User: The target is the reverse transcriptase zinc-binding domain-containing protein from Coccomyxa sp. Obi.

Target sequence: MTVWRLLHGKLFVGAFTRHIHRSEAAGYTCPHPLCTQEEATLTHVFITCPLAASIWGWFAATWTAVTGEDPPPLSADLLLADDQRQWQPASQLTPLWHRLRLATICQLWASYQRARHQTGAAESAGVVAARLLSSCRKAILGDWRLATVNVRTTSAVLSDWLRGRDPKLTREEFTARWCHRNVFCAVGEGLDAQLSIPWSAQHPVPLPA

Starting binder: MPSEEDVELVRNWIEFMRRMLKAGGPSEEYLEMVLRMAKRFKEMFRDNPELVEELRRLIRMLEEALEEVRRRR

Co-folded model of the target and the binder:
Amino acid sequence: MTVWRLLHGKLFVGAFTRHIHRSEAAGYTCPHPLCTQEEATLTHVFITCPLAASIWGWFAATWTAVTGEDPPPLSADLLLADDQRQWQPASQLTPLWHRLRLATICQLWASYQRARHQTGAAESAGVVAARLLSSCRKAILGDWRLATVNVRTTSAVLSDWLRGRDPKLTREEFTARWCHRNVFCAVGEGLDAQLSIPWSAQHPVPLPA
Amino acid sequence: MPSEEDVELVRNWIEFMRRMLKAGGPSEEYLEMVLRMAKRFKEMFRDNPELVEELRRLIRMLEEALEEVRRRR
């Protein structure tokens, strides 16, 4: 949980990911069957474990499917530390990049913590990817609610303005963030526009095994 | 005995590591970890000659990258 809170704070994300590059002794071996002799350092958990490699490969394919851009380079500096010296997403795609990259890191960490505590078996990459998609769906729905406050509840919007509050997200910011090429979601037109999340039944990039 | 799923997972891992090396920038520590893992996979999957050859190629790439990193320190 603490790692998750730090990853959500923009102020601390870079410091945490730079810390990951330093090998820290974990005192435990990796719970995944192919890694039984590997120490479960942060570097192993987030990059060198076959689970992590499968998820990042799927992440790169998903990025291309969503944005139409070439896949990001599979560099530990970029993926873990957000080092954009050699590559960066297009500026309009930066919010999506940050959310997808951070969600991926958080799901890898959560999966390792579940396996480490021996309350369940080590999860397959497919299970982790499904959890990642579920977290993306929740984020989309949450952002949609923020983006539709002004449209759906006129008296609530007036009350917020009287109290000096504005919606945190505009409809345009939502569509720029989530609706690129309509892969993660699409929004119809008009005041009663409906949100569609077509991948909830079938993701355009197959889940890893 | 390694399953077909395990073979595919390691093959995907090899491709990921090849891409990581081409993107550049892995630390000495990272390269040592991946090299150790690749050698362990080669032993584990020794009955799969195609995968062993893929792992031999990756090991050569890792050893060259590790040597370069060590010389530049």

Reply: The structures are computed, and every effect on binding is an estimate that has not been tested experimentally.

User: What does Arg19Asn/Val34Met do to the binder?

Reply: The pair is predicted to weaken binding, so it is dropped. In the binder's first helix, Asn19 rests against target Leu74 as arginine did. In the second, Met34 only grazes target Thr48, where valine was well seated. Binder Met17 also leaves Thr48, and Glu29 loses its hydrogen bonds to target Ser23. Poorer packing around Thr48 may be the cause, but the changes cannot be judged separately.

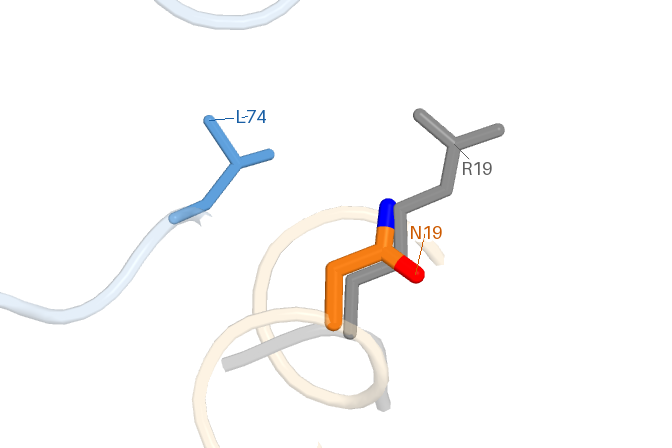
Arg19Asn beside target Leu74, with the old side chain in gray, the new one in orange and the target in blue. Here and below, any dashes link polar atoms that lie close in one sampled model; the text counts only contacts that most of the models share.

User: What about Arg36Pro, in the second helix?

Reply: It is expected to reduce affinity, and the starting binder remains the working design. Arg36 forms a salt bridge with target Glu38, whereas the proline variant cannot be placed reliably on the target. Proline removes the charge and lacks the backbone NH a helix needs, so either could matter.

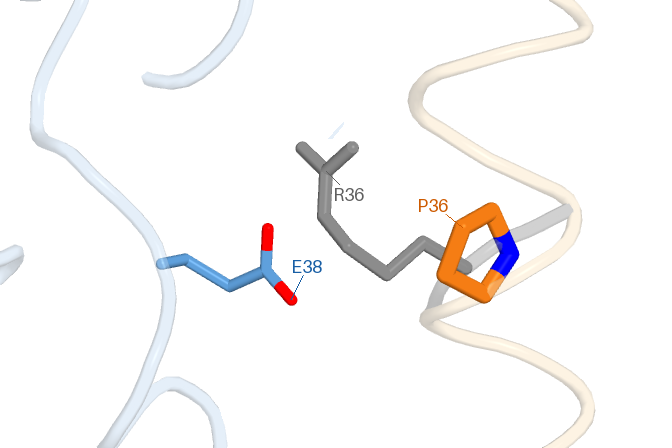
Arg36Pro near target Glu38.

User: And Phe16Leu, in the first helix?

Reply: Predicted binding is about unchanged, and leucine is not adopted. Binder Phe16 lies against target Ile47, Ala53, Trp56 and Leu74. With leucine, the binder docks differently, and this residue meets the target's own Phe16, Leu42, Phe46 and Trp109. The result therefore says little about leucine's fit at the original site.

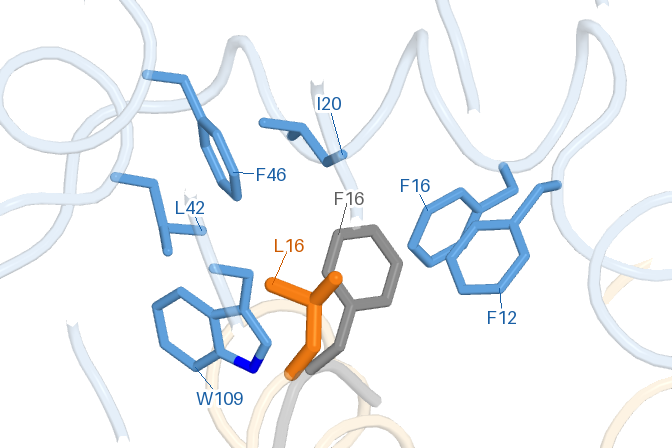
Phe16Leu among target Phe16, Leu42, Phe46 and Trp109, with the old binder overlaid on the new pose.

User: How does Phe41Tyr fare?

Reply: It is predicted to strengthen binding greatly and becomes the working design. Phe41, in the second helix, sits against Leu34 in a target loop. Tyrosine keeps that contact and adds a hydrogen bond to the Leu34 backbone. The added hydroxyl probably explains the gain, anchoring a ring that already fits.

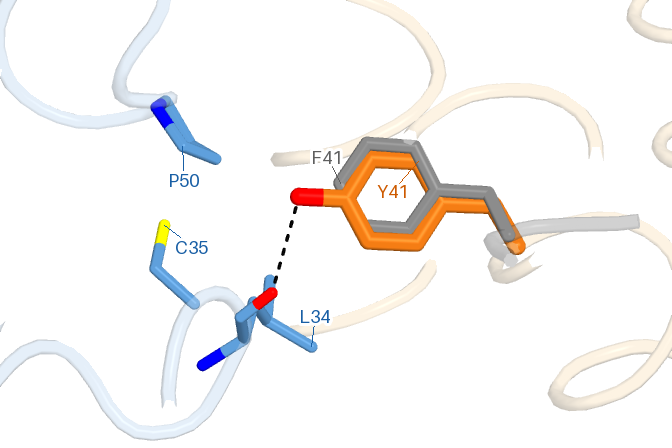
Phe41Tyr with target Leu34, Cys35 and Pro50.

User: What happens with Tyr30Phe/Met33Gln, both in the second helix?

Reply: Together they are expected to enhance affinity, and both join the working design. Phe30 covers target Ile47 and Thr48 as tyrosine did. Met33 made nonpolar contacts with target Thr43, His44 and Thr48, while Gln33 concentrates on Thr48 and hydrogen-bonds to it. An amide plausibly suits this polar patch, though neither change is isolated.

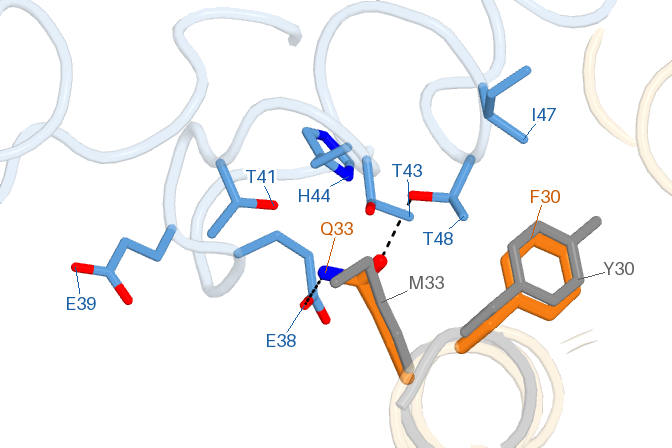
Tyr30Phe/Met33Gln with target Thr43, His44, Ile47 and Thr48.

User: And Val34Asn/Arg36Tyr, along the same helix?

Reply: This design is predicted to impair binding severely and is set aside. The binder adopts another pose, with Asn34 against target Leu11 instead of Thr48. Tyr36 finds no lasting partner in place of arginine's salt bridge to target Glu38. Losing the nonpolar contact, the charge or both could unsettle the original arrangement.

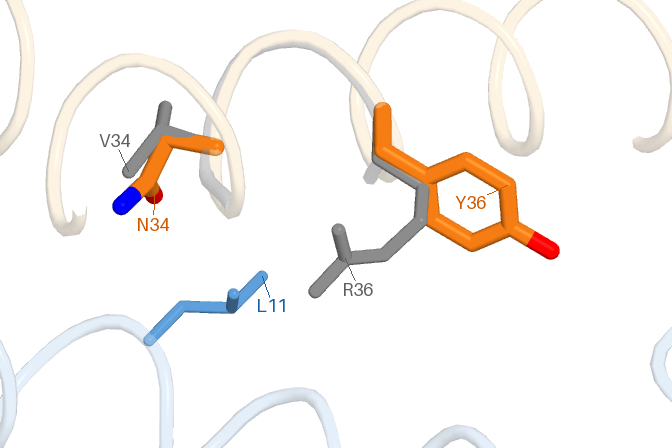
Val34Asn/Arg36Tyr and target Leu11, with the old binder overlaid on the new pose.

User: What does Asp6Glu do, early in the first helix?

Reply: It is predicted to be tolerated without benefit, so Asp6 stays. Both acidic side chains only brush target Leu34, and the extra length reaches no new partner.

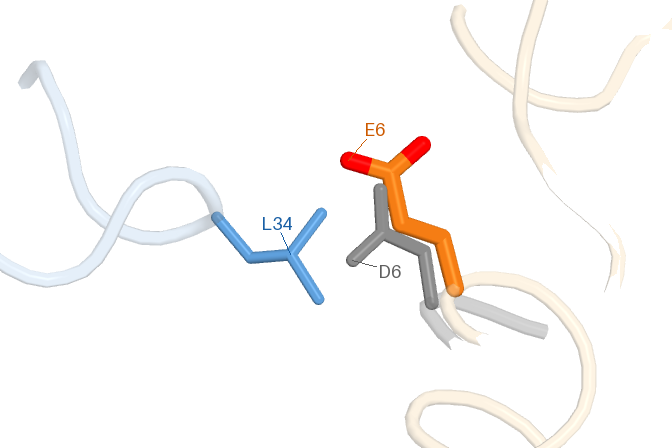
Asp6Glu near target Leu34.

User: What about Asp6Ala/Ala23Thr?

Reply: Expected affinity hardly moves, and neither change is kept. Ala6 is as marginal to target Leu34 as aspartate was. At the far end of the first helix, Ala23 skims target Pro73, Leu74 and Ser75, while Thr23 settles against Ser75. Both positions seem peripheral.

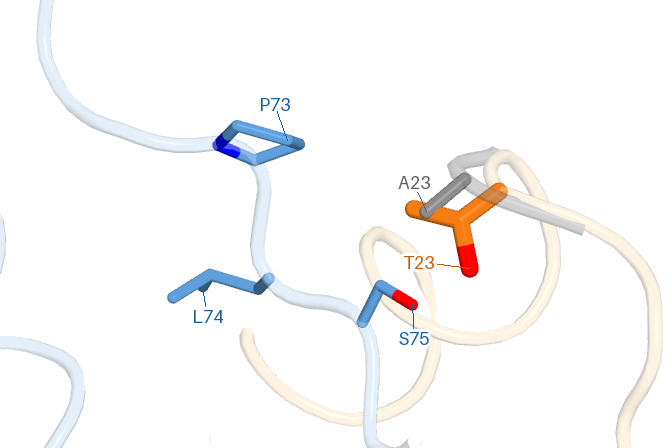
Ala23Thr beside target Pro73, Leu74 and Ser75.

User: And Asp6Tyr?

Reply: Again, no real difference in binding is predicted, and the working design stands. The ring lies against target Pro33 and Leu34, making fuller contact than aspartate, but added surface at this edge apparently counts for little.

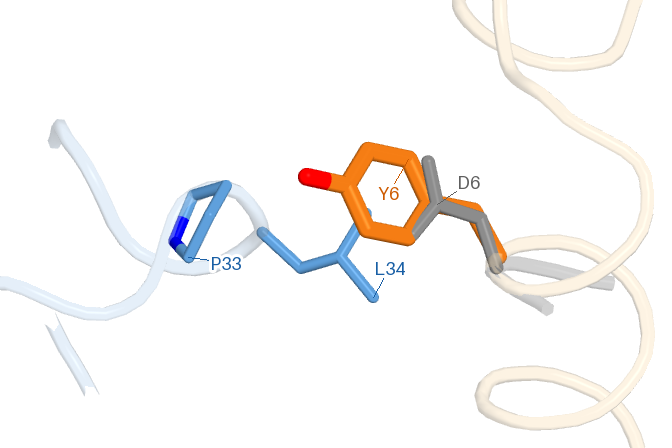
Asp6Tyr with target Pro33 and Leu34.

User: How does Trp13Asn turn out?

Reply: It is predicted to be highly damaging, so Trp13 stays. From the first helix, tryptophan hydrogen-bonds to the backbone of target Thr48 and leans on Pro50. With asparagine, no dependable docking emerges. A small amide probably cannot replace an indole, which offers both a broad nonpolar face and a well-placed NH donor.

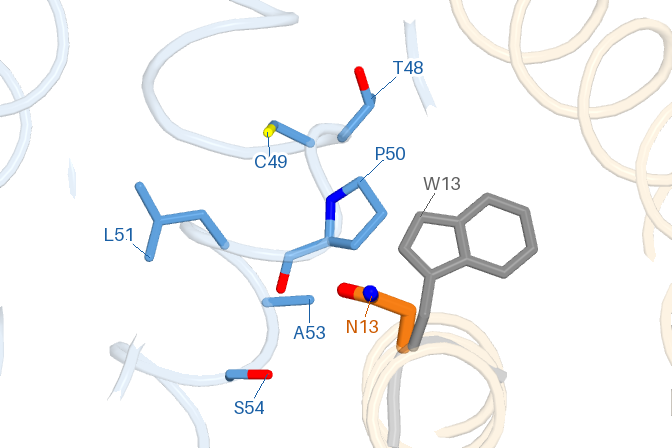
Trp13Asn near target Thr48 and Pro50, with the variant overlaid on the earlier design's pose.

User: What about Trp13Phe/Phe16Met?

Reply: These changes are expected to reduce affinity sharply and are discarded. Phe13 touches target Thr48 but loses the backbone hydrogen bond and the Pro50 contact. Met16 retains target Ala53, Trp56 and Leu74 but not Ile47. A new hydrogen bond from binder Asn12 to target Ser54 does not compensate. Given the asparagine result, losing tryptophan is the likelier cause, although Met16 may contribute.

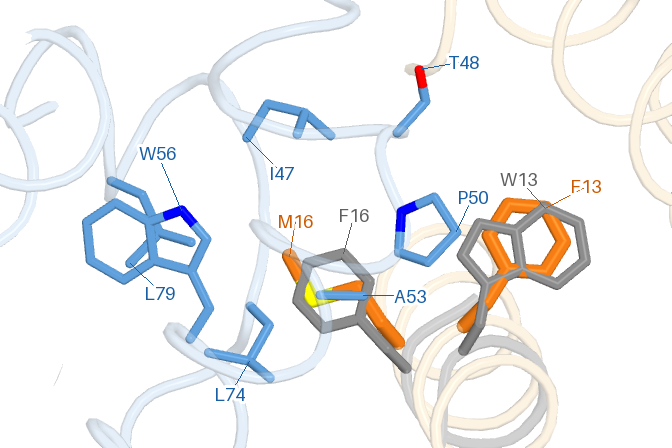
Trp13Phe/Phe16Met with target Ile47, Thr48, Pro50, Ala53, Trp56 and Leu74.

User: What does Met44Tyr do, in the second helix?

Reply: The predicted effect on binding is neutral, and Met44 is retained. Either side chain lies at the fringe of target Leu34, so the ring finds little to engage. Binder Ala23 moves against target Ser75, to no evident advantage.

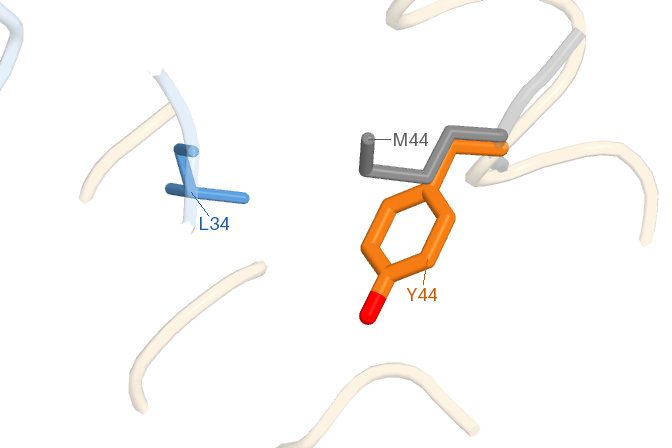
Met44Tyr near target Leu34.

User: And Gln33Glu?

Reply: It is predicted to be tolerated, with no gain, so glutamine stays. Glu33 preserves the hydrogen bond to target Thr48 and adds another to His44, but brings a negative charge close to target Glu38. The attraction and repulsion may cancel.

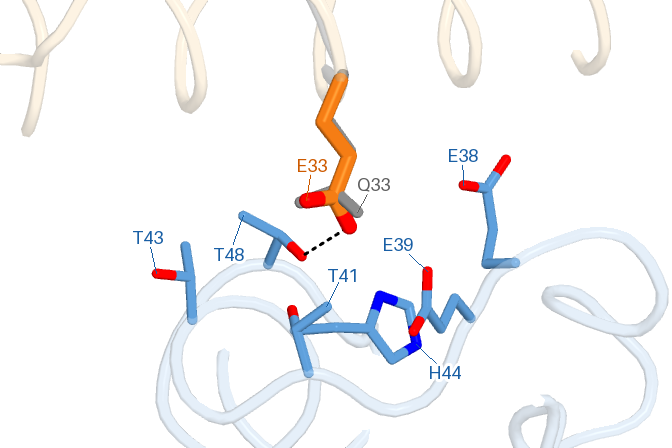
Gln33Glu with target Glu38, His44 and Thr48.

User: How does Phe16Val fare?

Reply: Valine is predicted to improve binding and enters the working design. It touches only target Ala53, giving up phenylalanine's contacts with Ile47, Trp56 and Leu74. Meanwhile, binder Asn12 gains a hydrogen bond to target Ser54, and binder Glu29 to target Thr43. The smaller side chain may let the helices settle differently, though its own contacts do not explain the improvement.

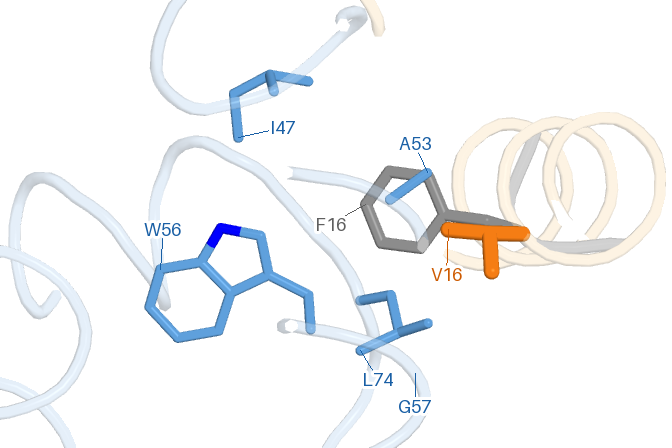
Phe16Val with target Ile47, Ala53, Trp56 and Leu74.

User: What happens with Gln33Phe?

Reply: It is predicted to weaken binding substantially and is not kept. In the current working design, Gln33 hydrogen-bonds to target Thr41 and Thr48 and rests on Thr43. Phenylalanine cannot form those bonds and makes only glancing contact with target Glu38, Glu39, Thr41 and Thr48. A rigid nonpolar ring seems poorly matched to these acids and hydroxyls.

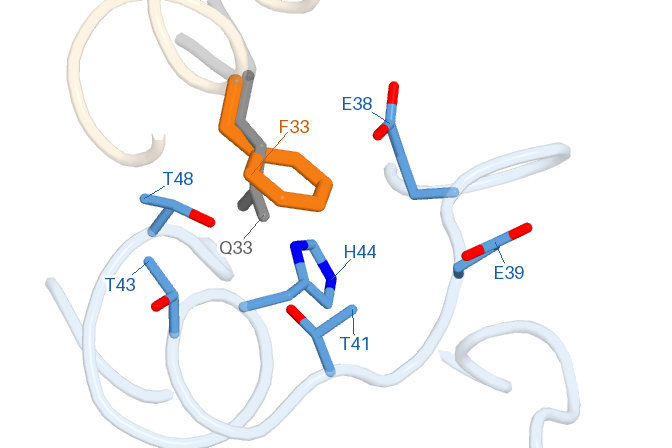
Gln33Phe among target Glu38, Glu39, Thr41, Thr43 and Thr48.

User: What about Leu9Gln/Ala23Ser, both in the first helix?

Reply: Affinity is expected to stay much the same, so the working design is unchanged. Gln9 keeps leucine's contact with target Leu34 and hydrogen-bonds to His32. Ser23 keeps alanine's contact with target Ser75 and bonds to the Leu74 backbone. At the rim, such bonds may merely replace ones made with water.

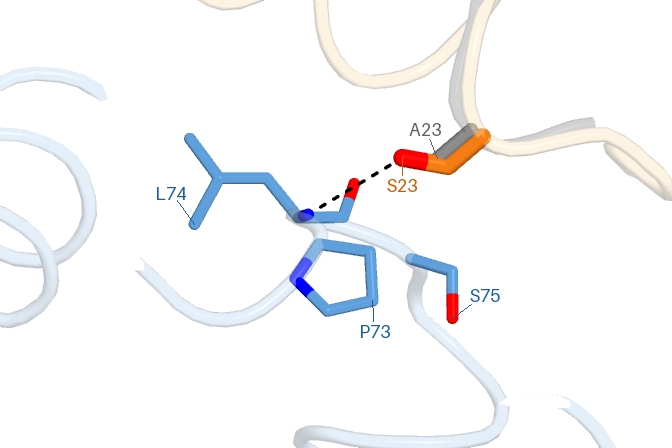
Ala23Ser beside target Pro73, Leu74 and Ser75.

User: And Arg40Pro?

Reply: Proline here is predicted to be very damaging, and Arg40 stays. Its salt bridge with target Glu38 is removed, and the variant has no reliable binding pose. Proline may also distort the second helix right beside binder Tyr41, so the loss cannot be assigned to charge alone.

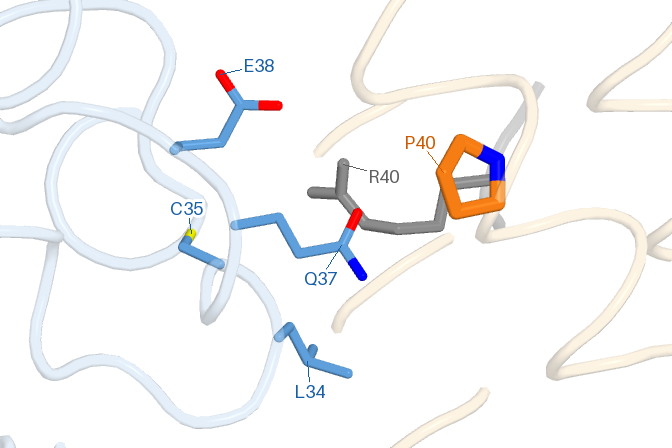
Arg40Pro near target Gln37 and Glu38, with the variant overlaid on the earlier design's pose.

User: What does Glu29Met/Val34Leu do?

Reply: This second-helix pair is predicted to impair binding and is dropped. Met29 has no consistent target contact to replace glutamate's hydrogen bond to Thr43. Leu34 still meets target Thr48, but binder Gln33 shifts from target Thr41 and Thr43 toward Glu38. Either the lost bond or leucine's extra bulk could disturb this polar network.

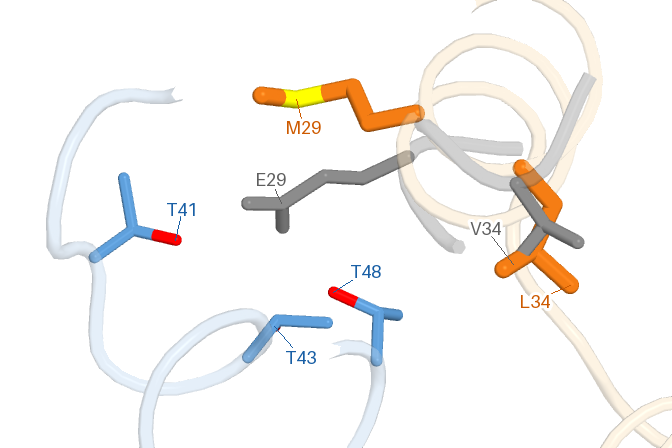
Glu29Met/Val34Leu with target Thr41, Thr43 and Thr48.

User: Which design is best overall?

Reply: The one carrying Phe16Val/Tyr30Phe/Met33Gln/Phe41Tyr. It is expected to enhance affinity greatly over the start, and its interface is modeled with confidence.

Final binder: MPSEEDVELVRNWIEVMRRMLKAGGPSEEFLEQVLRMAKRYKEMFRDNPELVEELRRLIRMLEEALEEVRRRR

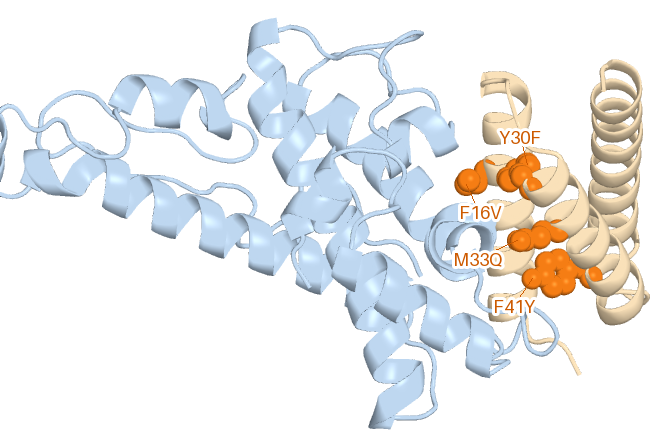
The final complex, with the target in pale blue, the binder in pale orange and the changed side chains as orange spheres.

User: What does this target want from a binder?

Reply: The predictions favor side chains that combine packing with a hydrogen bond to the target's backbone: Trp13 at target Thr48 and Pro50, and Tyr41 at target Leu34. Binder Met17, Met20, Phe30, Val34 and Met37 supply nonpolar cover around target Ile47 and Thr48. Every design replacing Val34 has weaker predicted binding, though each includes another change. At binder position 16, facing target Ala53, compact valine is preferred to phenylalanine.

The target's polar patch appears to suit a hydrogen-bonding side chain such as glutamine at binder position 33, with Glu29 reaching target Thr43, and Arg36 and Arg40 pairing with target Glu38.

The predictions argue against replacing Trp13, putting phenylalanine at 33, or introducing proline into the second helix. The changes tried at binder positions 6, 9, 23 and 44 make little predicted difference, even when they add contacts.